Changing a nanobody against bacterial ribosomal protein uL18

The starting design is a nanobody modelled against the strands of uL18, a protein of the bacterial large ribosomal subunit. All structures and binding outcomes here come from computation, not measurement.

Target: MAKQSDKLSARSKRIRKIRKKVTGTPERPRMRVFRSNRHIYVQIIDDTMQKTLVSMSSDDKSFDGSDVKGKKEKAAKVGEIVAQRAIEAGINKVVFDRGGNLYHGRVKALSEGARKGGLVL

Starting nanobody, numbered sequentially along its chain: EVQLLESGGGEVQPGGSLRLSCAASGFTLSTAFMSWYRQAPGKQREWVSTILHDGTPFYAESVKGRFTISRDNAKNTLYLQMSSLRAEDTAVYYCAKEDGSSFFSTVASSYDYWGQGTLVTVKP

Co-folded model of the target and the binder:
Amino acid sequence: MAKQSDKLSARSKRIRKIRKKVTGTPERPRMRVFRSNRHIYVQIIDDTMQKTLVSMSSDDKSFDGSDVKGKKEKAAKVGEIVAQRAIEAGINKVVFDRGGNLYHGRVKALSEGARKGGLVL
Amino acid sequence: EVQLLESGGGEVQPGGSLRLSCAASGFTLSTAFMSWYRQAPGKQREWVSTILHDGTPFYAESVKGRFTISRDNAKNTLYLQMSSLRAEDTAVYYCAKEDGSSFFSTVASSYDYWGQGTLVTVKP
């Protein structure tokens, strides 16, 4: 019996490692997260129109973080606010793009805040 | 008047390096977030890298680990150090300044001021 499954498995691993770029559609736009030492930034992007539909960050002048303490709590609030703005704009579901960040800490807190605000991730 | 002038483009072999410069005038570079974009023939303008007010850099996944954005506040000049260049990096490179009314964005429509571009050609 040929060892085709081993060969295909190795090739599949290389292809998976190289391939997936997260892409949004008009019905499920891409929610892209950026993180610095001080702040977290989120954009909801329609990749077909190359347009930011909704955005928020802890660095935004309109962001009121005075009622929360800590970076994770601010990240959760950012997520909730961007989700509320997305719902108002008719966006109910997004594809989450971590941008190479691990899914924990502030990134996880932001996504949980977005779910609390009504978005399907 | 805000002006951005790119330089440093040219022809290079695969695996080579170039440093692009963007001389800024009409504003203080460190008061804005600044980006590099590129446009290959027949393609849409693509975000490459951004440097924030505090010097924090972000990179497109396709260039991460190969390109470095930096600035020299004394010279009011933005840089893009490119290494391990590939044929896919061939493009006109633009620096861009956000309009001061928003935070960081990777979408070109969020930038009001653009340079004329500098051509980078990586030979096949």

The binder's CDR3 loop lays Phe103, Phe104, Thr106 and Val107 across the target's strands. In CDR2, Leu52 meets target Tyr41, Phe58 meets target Phe34 and Arg35, and Asp54 forms a salt bridge with target Arg38. Framework Trp47 also rests on target Phe34. Each trial alters the parent, meaning the best design so far.

Does V107E weaken the predicted interaction between binder and target?

Result: Yes, it weakens it, and the parent stays. Binder Val107 rests against target Gln50, Lys51 and Thr52, while the glutamate variant has no reliable placement. A longer, charged side chain may fit this spot poorly.

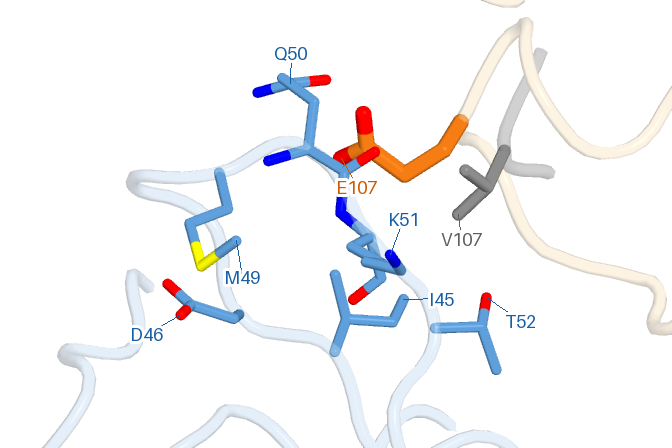
V107E on the parent's pose near target Gln50, Lys51 and Thr52, with the old side chain gray, the new one orange and target residues blue. Throughout, dashed lines are the polar contacts of just the one model drawn; a bond that most other predictions lack is treated as absent in the text.

Suppose V107G were present. Would the nanobody become a poorer binder?

Result: Yes, a poorer one is predicted, so valine stays. Glycine removes the side chain touching target Gln50 through Thr52, and the pose becomes uncertain. This particular parent may depend on that packing.

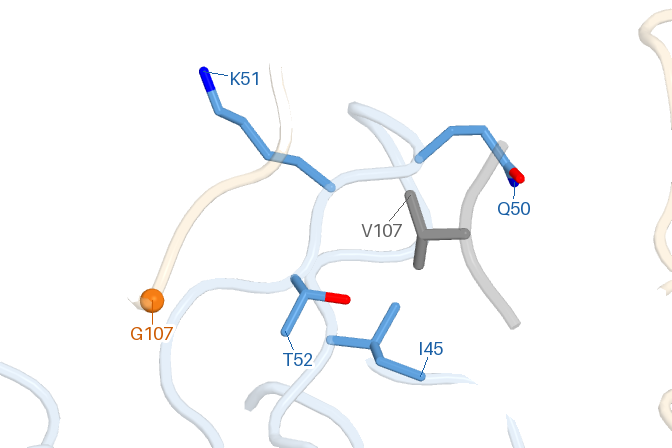
V107G on the parent's pose, beside target Ile45 and Gln50 through Thr52.

Gain, loss or no change from F103N with T106I?

Result: A predicted gain, and both changes are kept. Binder Phe103 lay against target Tyr41, Ser55 and Ser57, whereas Asn103 hydrogen-bonds to Ser55. Binder Ile106, like threonine, touches target Phe34, but it also reaches Ile45 and uses its backbone to bond with Gln43. Binder Val107 loses contact with target Thr52. An amide plausibly suits the serine and isoleucine the nonpolar patch, though neither change can be credited alone.

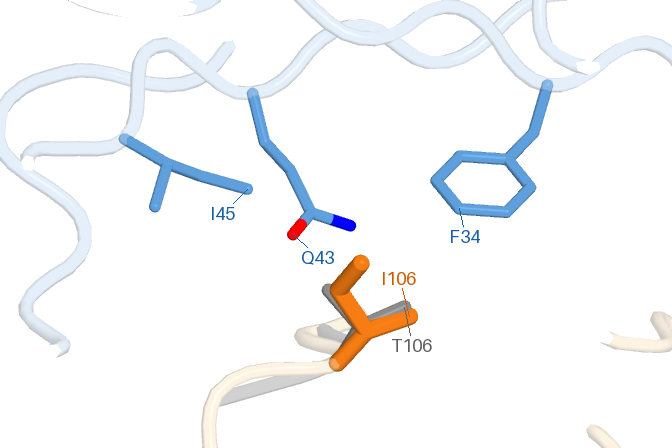
T106I with target Phe34, Gln43 and Ile45.

Does the S109Q variant lose predicted affinity for the target?

Result: Yes, a great deal, and it is dropped. Binder Ser109 hydrogen-bonds to the backbone of target Gln50. The glutamine variant cannot be placed with confidence, and its longer reach may spoil that local geometry.

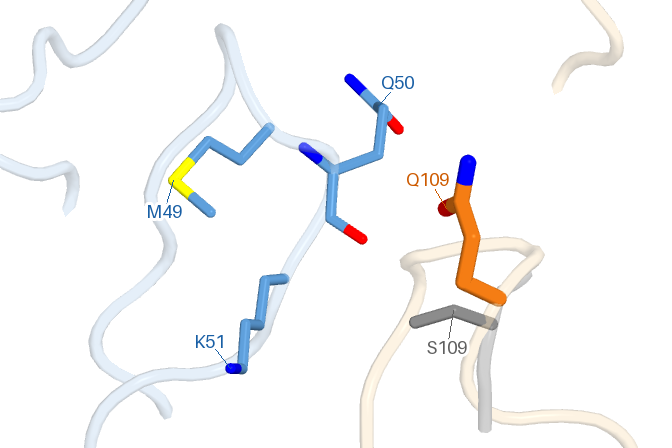
S109Q on the parent's pose, near target Met49, Gln50 and Lys51.

How would F58L with F104Y affect complex formation?

Result: It is predicted to be strongly disfavoured, so both phenylalanines stay. Each contacts target Phe34 and Tyr41 in the parent, while the variant's pose is unresolved. Removing one ring or adding a hydroxyl to the other could disturb this aromatic cluster.

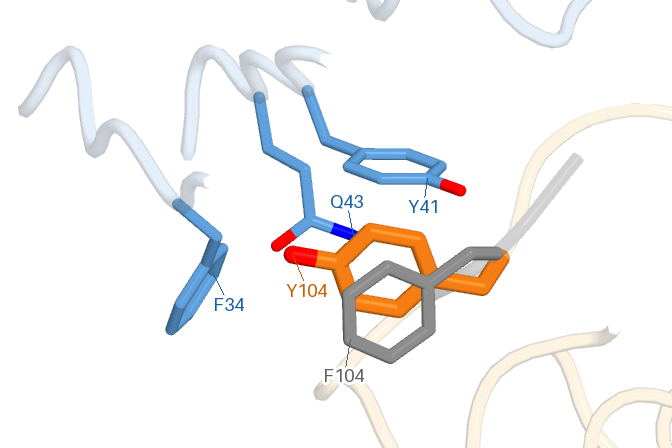
F104Y with target Phe34, Tyr41 and Gln43.

Do S102G, N103F and V107G together weaken the modelled interaction?

Result: Yes, greatly, and none is kept. Binder Ser102 has no steady contact, but Asn103 bonds to target Ser55, and Val107 touches target Ile45, Gln50 and Lys51. No dependable pose emerges, perhaps because the amide is lost while two glycines loosen the loop.

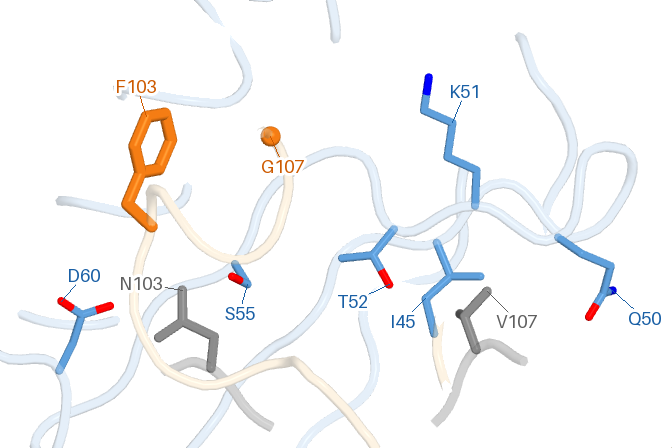
N103F and V107G on the parent's pose, with target Ile45, Gln50, Ser55 and Asp60.

Suppose P57T, E98Q and S109D were present. Would this be a poorer binder?

Result: No, a better one is predicted, and all three carry forward. Binder positions 57 and 98 make no lasting target contact before or after. Asp109 gives up serine's hydrogen bond and only grazes target Met49 and Gln50, while binder Glu61 gains contact with target Gly100. These contacts do not readily explain the gain.

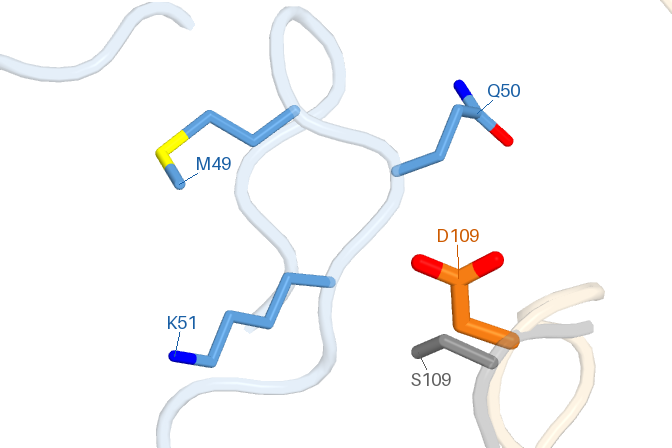
S109D with target Met49, Gln50 and Lys51.

Gain, loss or no change from V107G in this parent?

Result: A predicted gain, giving a new parent. Binder Val107 sat against target Ile45 and Gln50 through Thr52, a surface that glycine only brushes. Elsewhere, binder Gln44 gains a hydrogen bond to the backbone of target Thr48, the backbone of binder Arg45 bonds to target Gln50, and binder Ser105 meets target Gln43. Less bulk may let the nanobody settle closer. The same change hurt the starting design, so its value appears to depend on the changes adopted since.

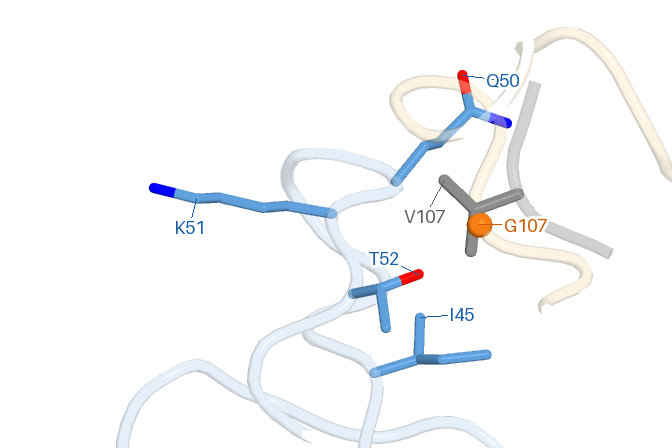
V107G with target Ile45 and Gln50 through Thr52.

Does the variant with N103S, S105D and D109P lose affinity?

Result: Yes, a large loss is predicted, and the parent stands. Binder Asn103 now hydrogen-bonds to target Ser55, Ser57 and Asp60. Binder Ser105 bonds to target Thr52, and binder Asp109 pairs backbones with target Gln50. The variant has no convincing pose. Serine may be too short to replace asparagine, and proline restricts the backbone and removes its amide hydrogen.

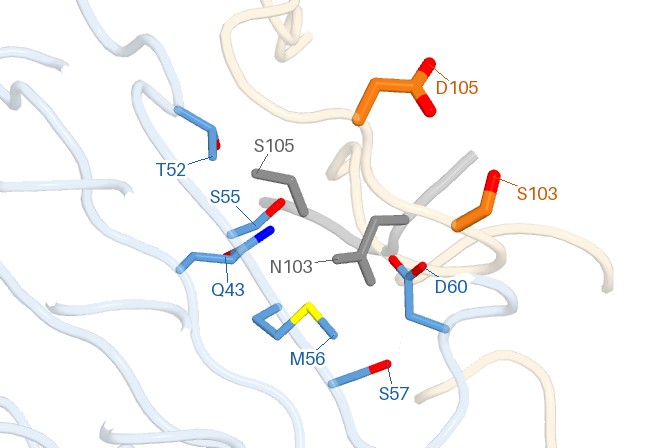
N103S and S105D with target Thr52, Ser55, Ser57 and Asp60.

What do N103A, A108D and S110T do to complex formation?

Result: It is predicted to be strongly disfavoured, and the set is discarded. Alanine cannot make the side-chain bonds of binder Asn103. The other changes put charge where binder Ala108 meets target Gln50 and a branch where binder Ser110 bonds to target Thr52. With the pose uncertain, any of these could contribute.

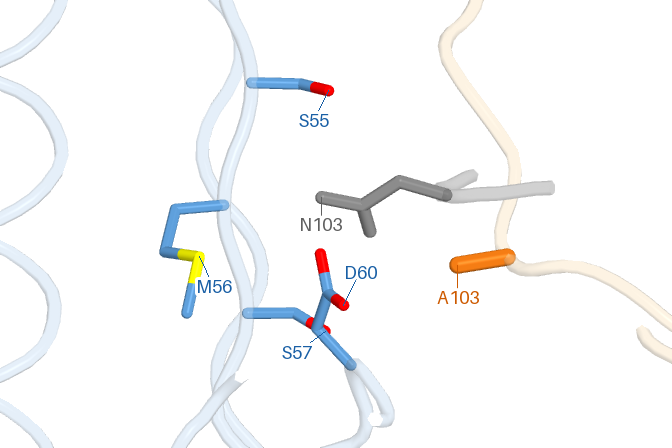
N103A on the parent's pose, with target Ser55, Ser57 and Asp60.

Does N103G alone weaken the computed interaction?

Result: Yes, severely, so asparagine stays. Glycine has no side chain to offer target Ser55, Ser57 and Asp60, and the binder finds no reliable position. This single change suggests that the polar network anchors the loop.

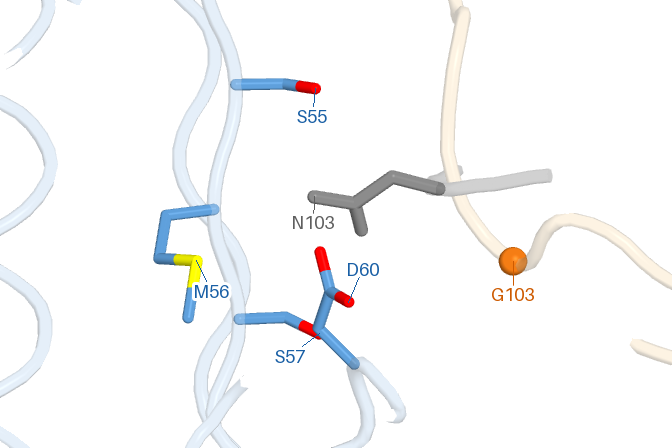
N103G on the parent's pose, with target Ser55, Ser57 and Asp60.

Suppose N103K were present. Would the nanobody bind more poorly?

Result: Yes, far more poorly by prediction, and the parent remains. Lysine could in principle pair with target Asp60, but no trustworthy pose appears. Its long chain probably cannot replace a compact amide that both donates and accepts hydrogen bonds.

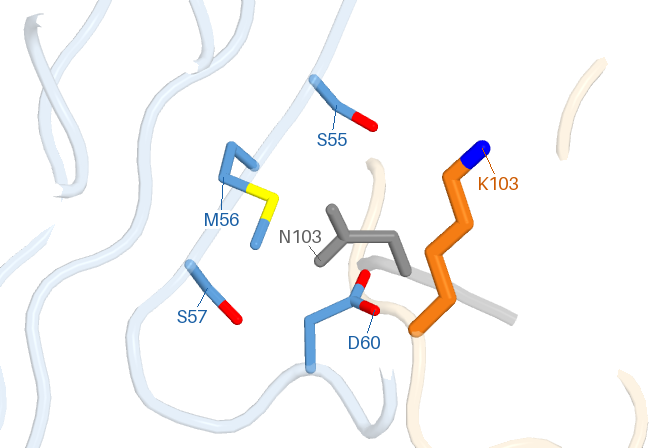
N103K with target Ser55, Met56, Ser57 and Asp60.

Gain, loss or no change from S105D, A108I and D109K?

Result: Essentially no predicted change, so the parent is retained. Binder Asp105 still bonds to target Thr52, and binder Ile108 keeps the backbone pairing with target Gln50. Binder Lys109 loses steady contact, and binder Leu52 and Ser110 let go of target Tyr41 and Thr52, respectively. New contacts may compensate: binder Trp47 and Tyr59 reach target Arg32, and the backbone of binder Gly107 bonds to target Thr52.

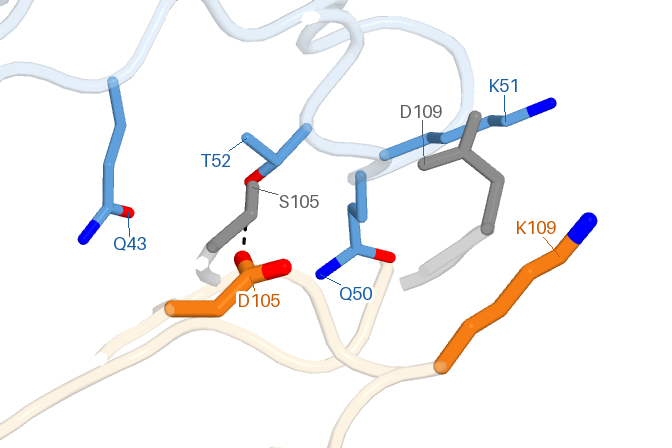
S105D and D109K with target Gln43 and Gln50 through Thr52.

Does the variant with G107E and S110P lose affinity?

Result: Yes, predicted affinity falls sharply, and neither change is kept. The pose is unclear, but glutamate may crowd the place where binder Gly107 skims target Ile45, Gln50 and Thr52. Proline also lacks the hydroxyl of binder Ser110, which bonds to target Thr52.

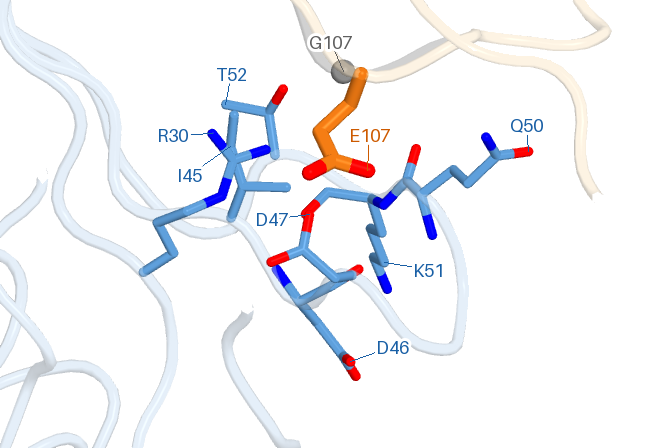
G107E on the parent's pose, near target Ile45, Asp47, Gln50 and Thr52.

How would F58E with A108L affect complex formation?

Result: It is predicted to be about the same, and the parent stays. Binder Glu58 keeps the ring's contact with target Phe34 but not with Arg35 or Tyr41, while binder Leu108 holds target Gln50 as alanine did. Binder Phe33, His53 and Asp54 gain contacts with target Tyr41, Asp59 and Ser36, respectively. These may offset binder Glu61 leaving target Gly99 and Gly100, and binder Asp109 losing its backbone bond to target Gln50.

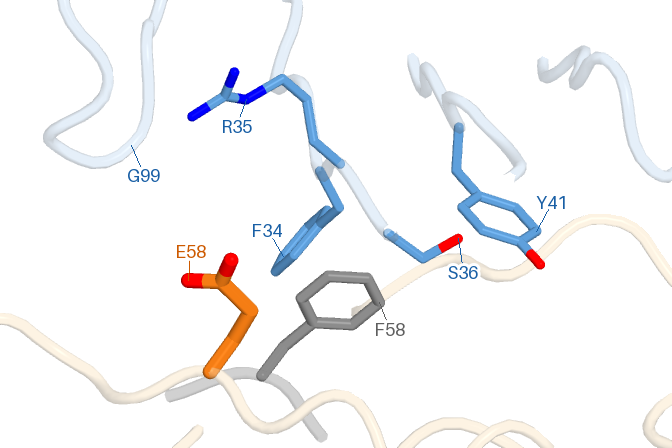
F58E with target Phe34, Arg35, Ser36 and Tyr41.

The best design carries P57T, E98Q, F103N, T106I, V107G and S109D. It has a confidently modelled interface and is predicted to bind far better than the starting nanobody.

Final sequence: EVQLLESGGGEVQPGGSLRLSCAASGFTLSTAFMSWYRQAPGKQREWVSTILHDGTTFYAESVKGRFTISRDNAKNTLYLQMSSLRAEDTAVYYCAKQDGSSNFSIGADSYDYWGQGTLVTVKP

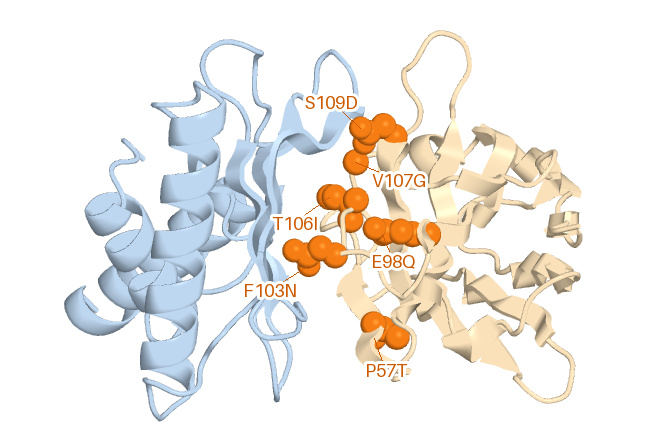
The final complex, with the target pale blue, the binder pale orange and side chains that differ from the start as orange spheres.

The predictions favour a binder that matches two kinds of surface. Target Ser55, Ser57 and Asp60 suit a compact amide, binder Asn103. Target Phe34, Tyr41 and Ile45 suit aromatic and nonpolar side chains, supplied by binder Trp47, Phe58, Phe104 and Ile106, although glutamate at 58 is tolerated alongside Leu108.

Along target Gln50 through Thr52, the predictions favour hydrogen bonds from binder positions 105 and 108 through 110, with glycine at 107 once the other adopted changes are present. Position 108 bonds through its backbone and accepts larger nonpolar residues in the combinations tried. The changes to avoid are replacing Asn103 and placing glutamate at 107 or glutamine at 109. Proline at 109 or 110, and F58L with F104Y, also look unfavourable, though each appears only in combination.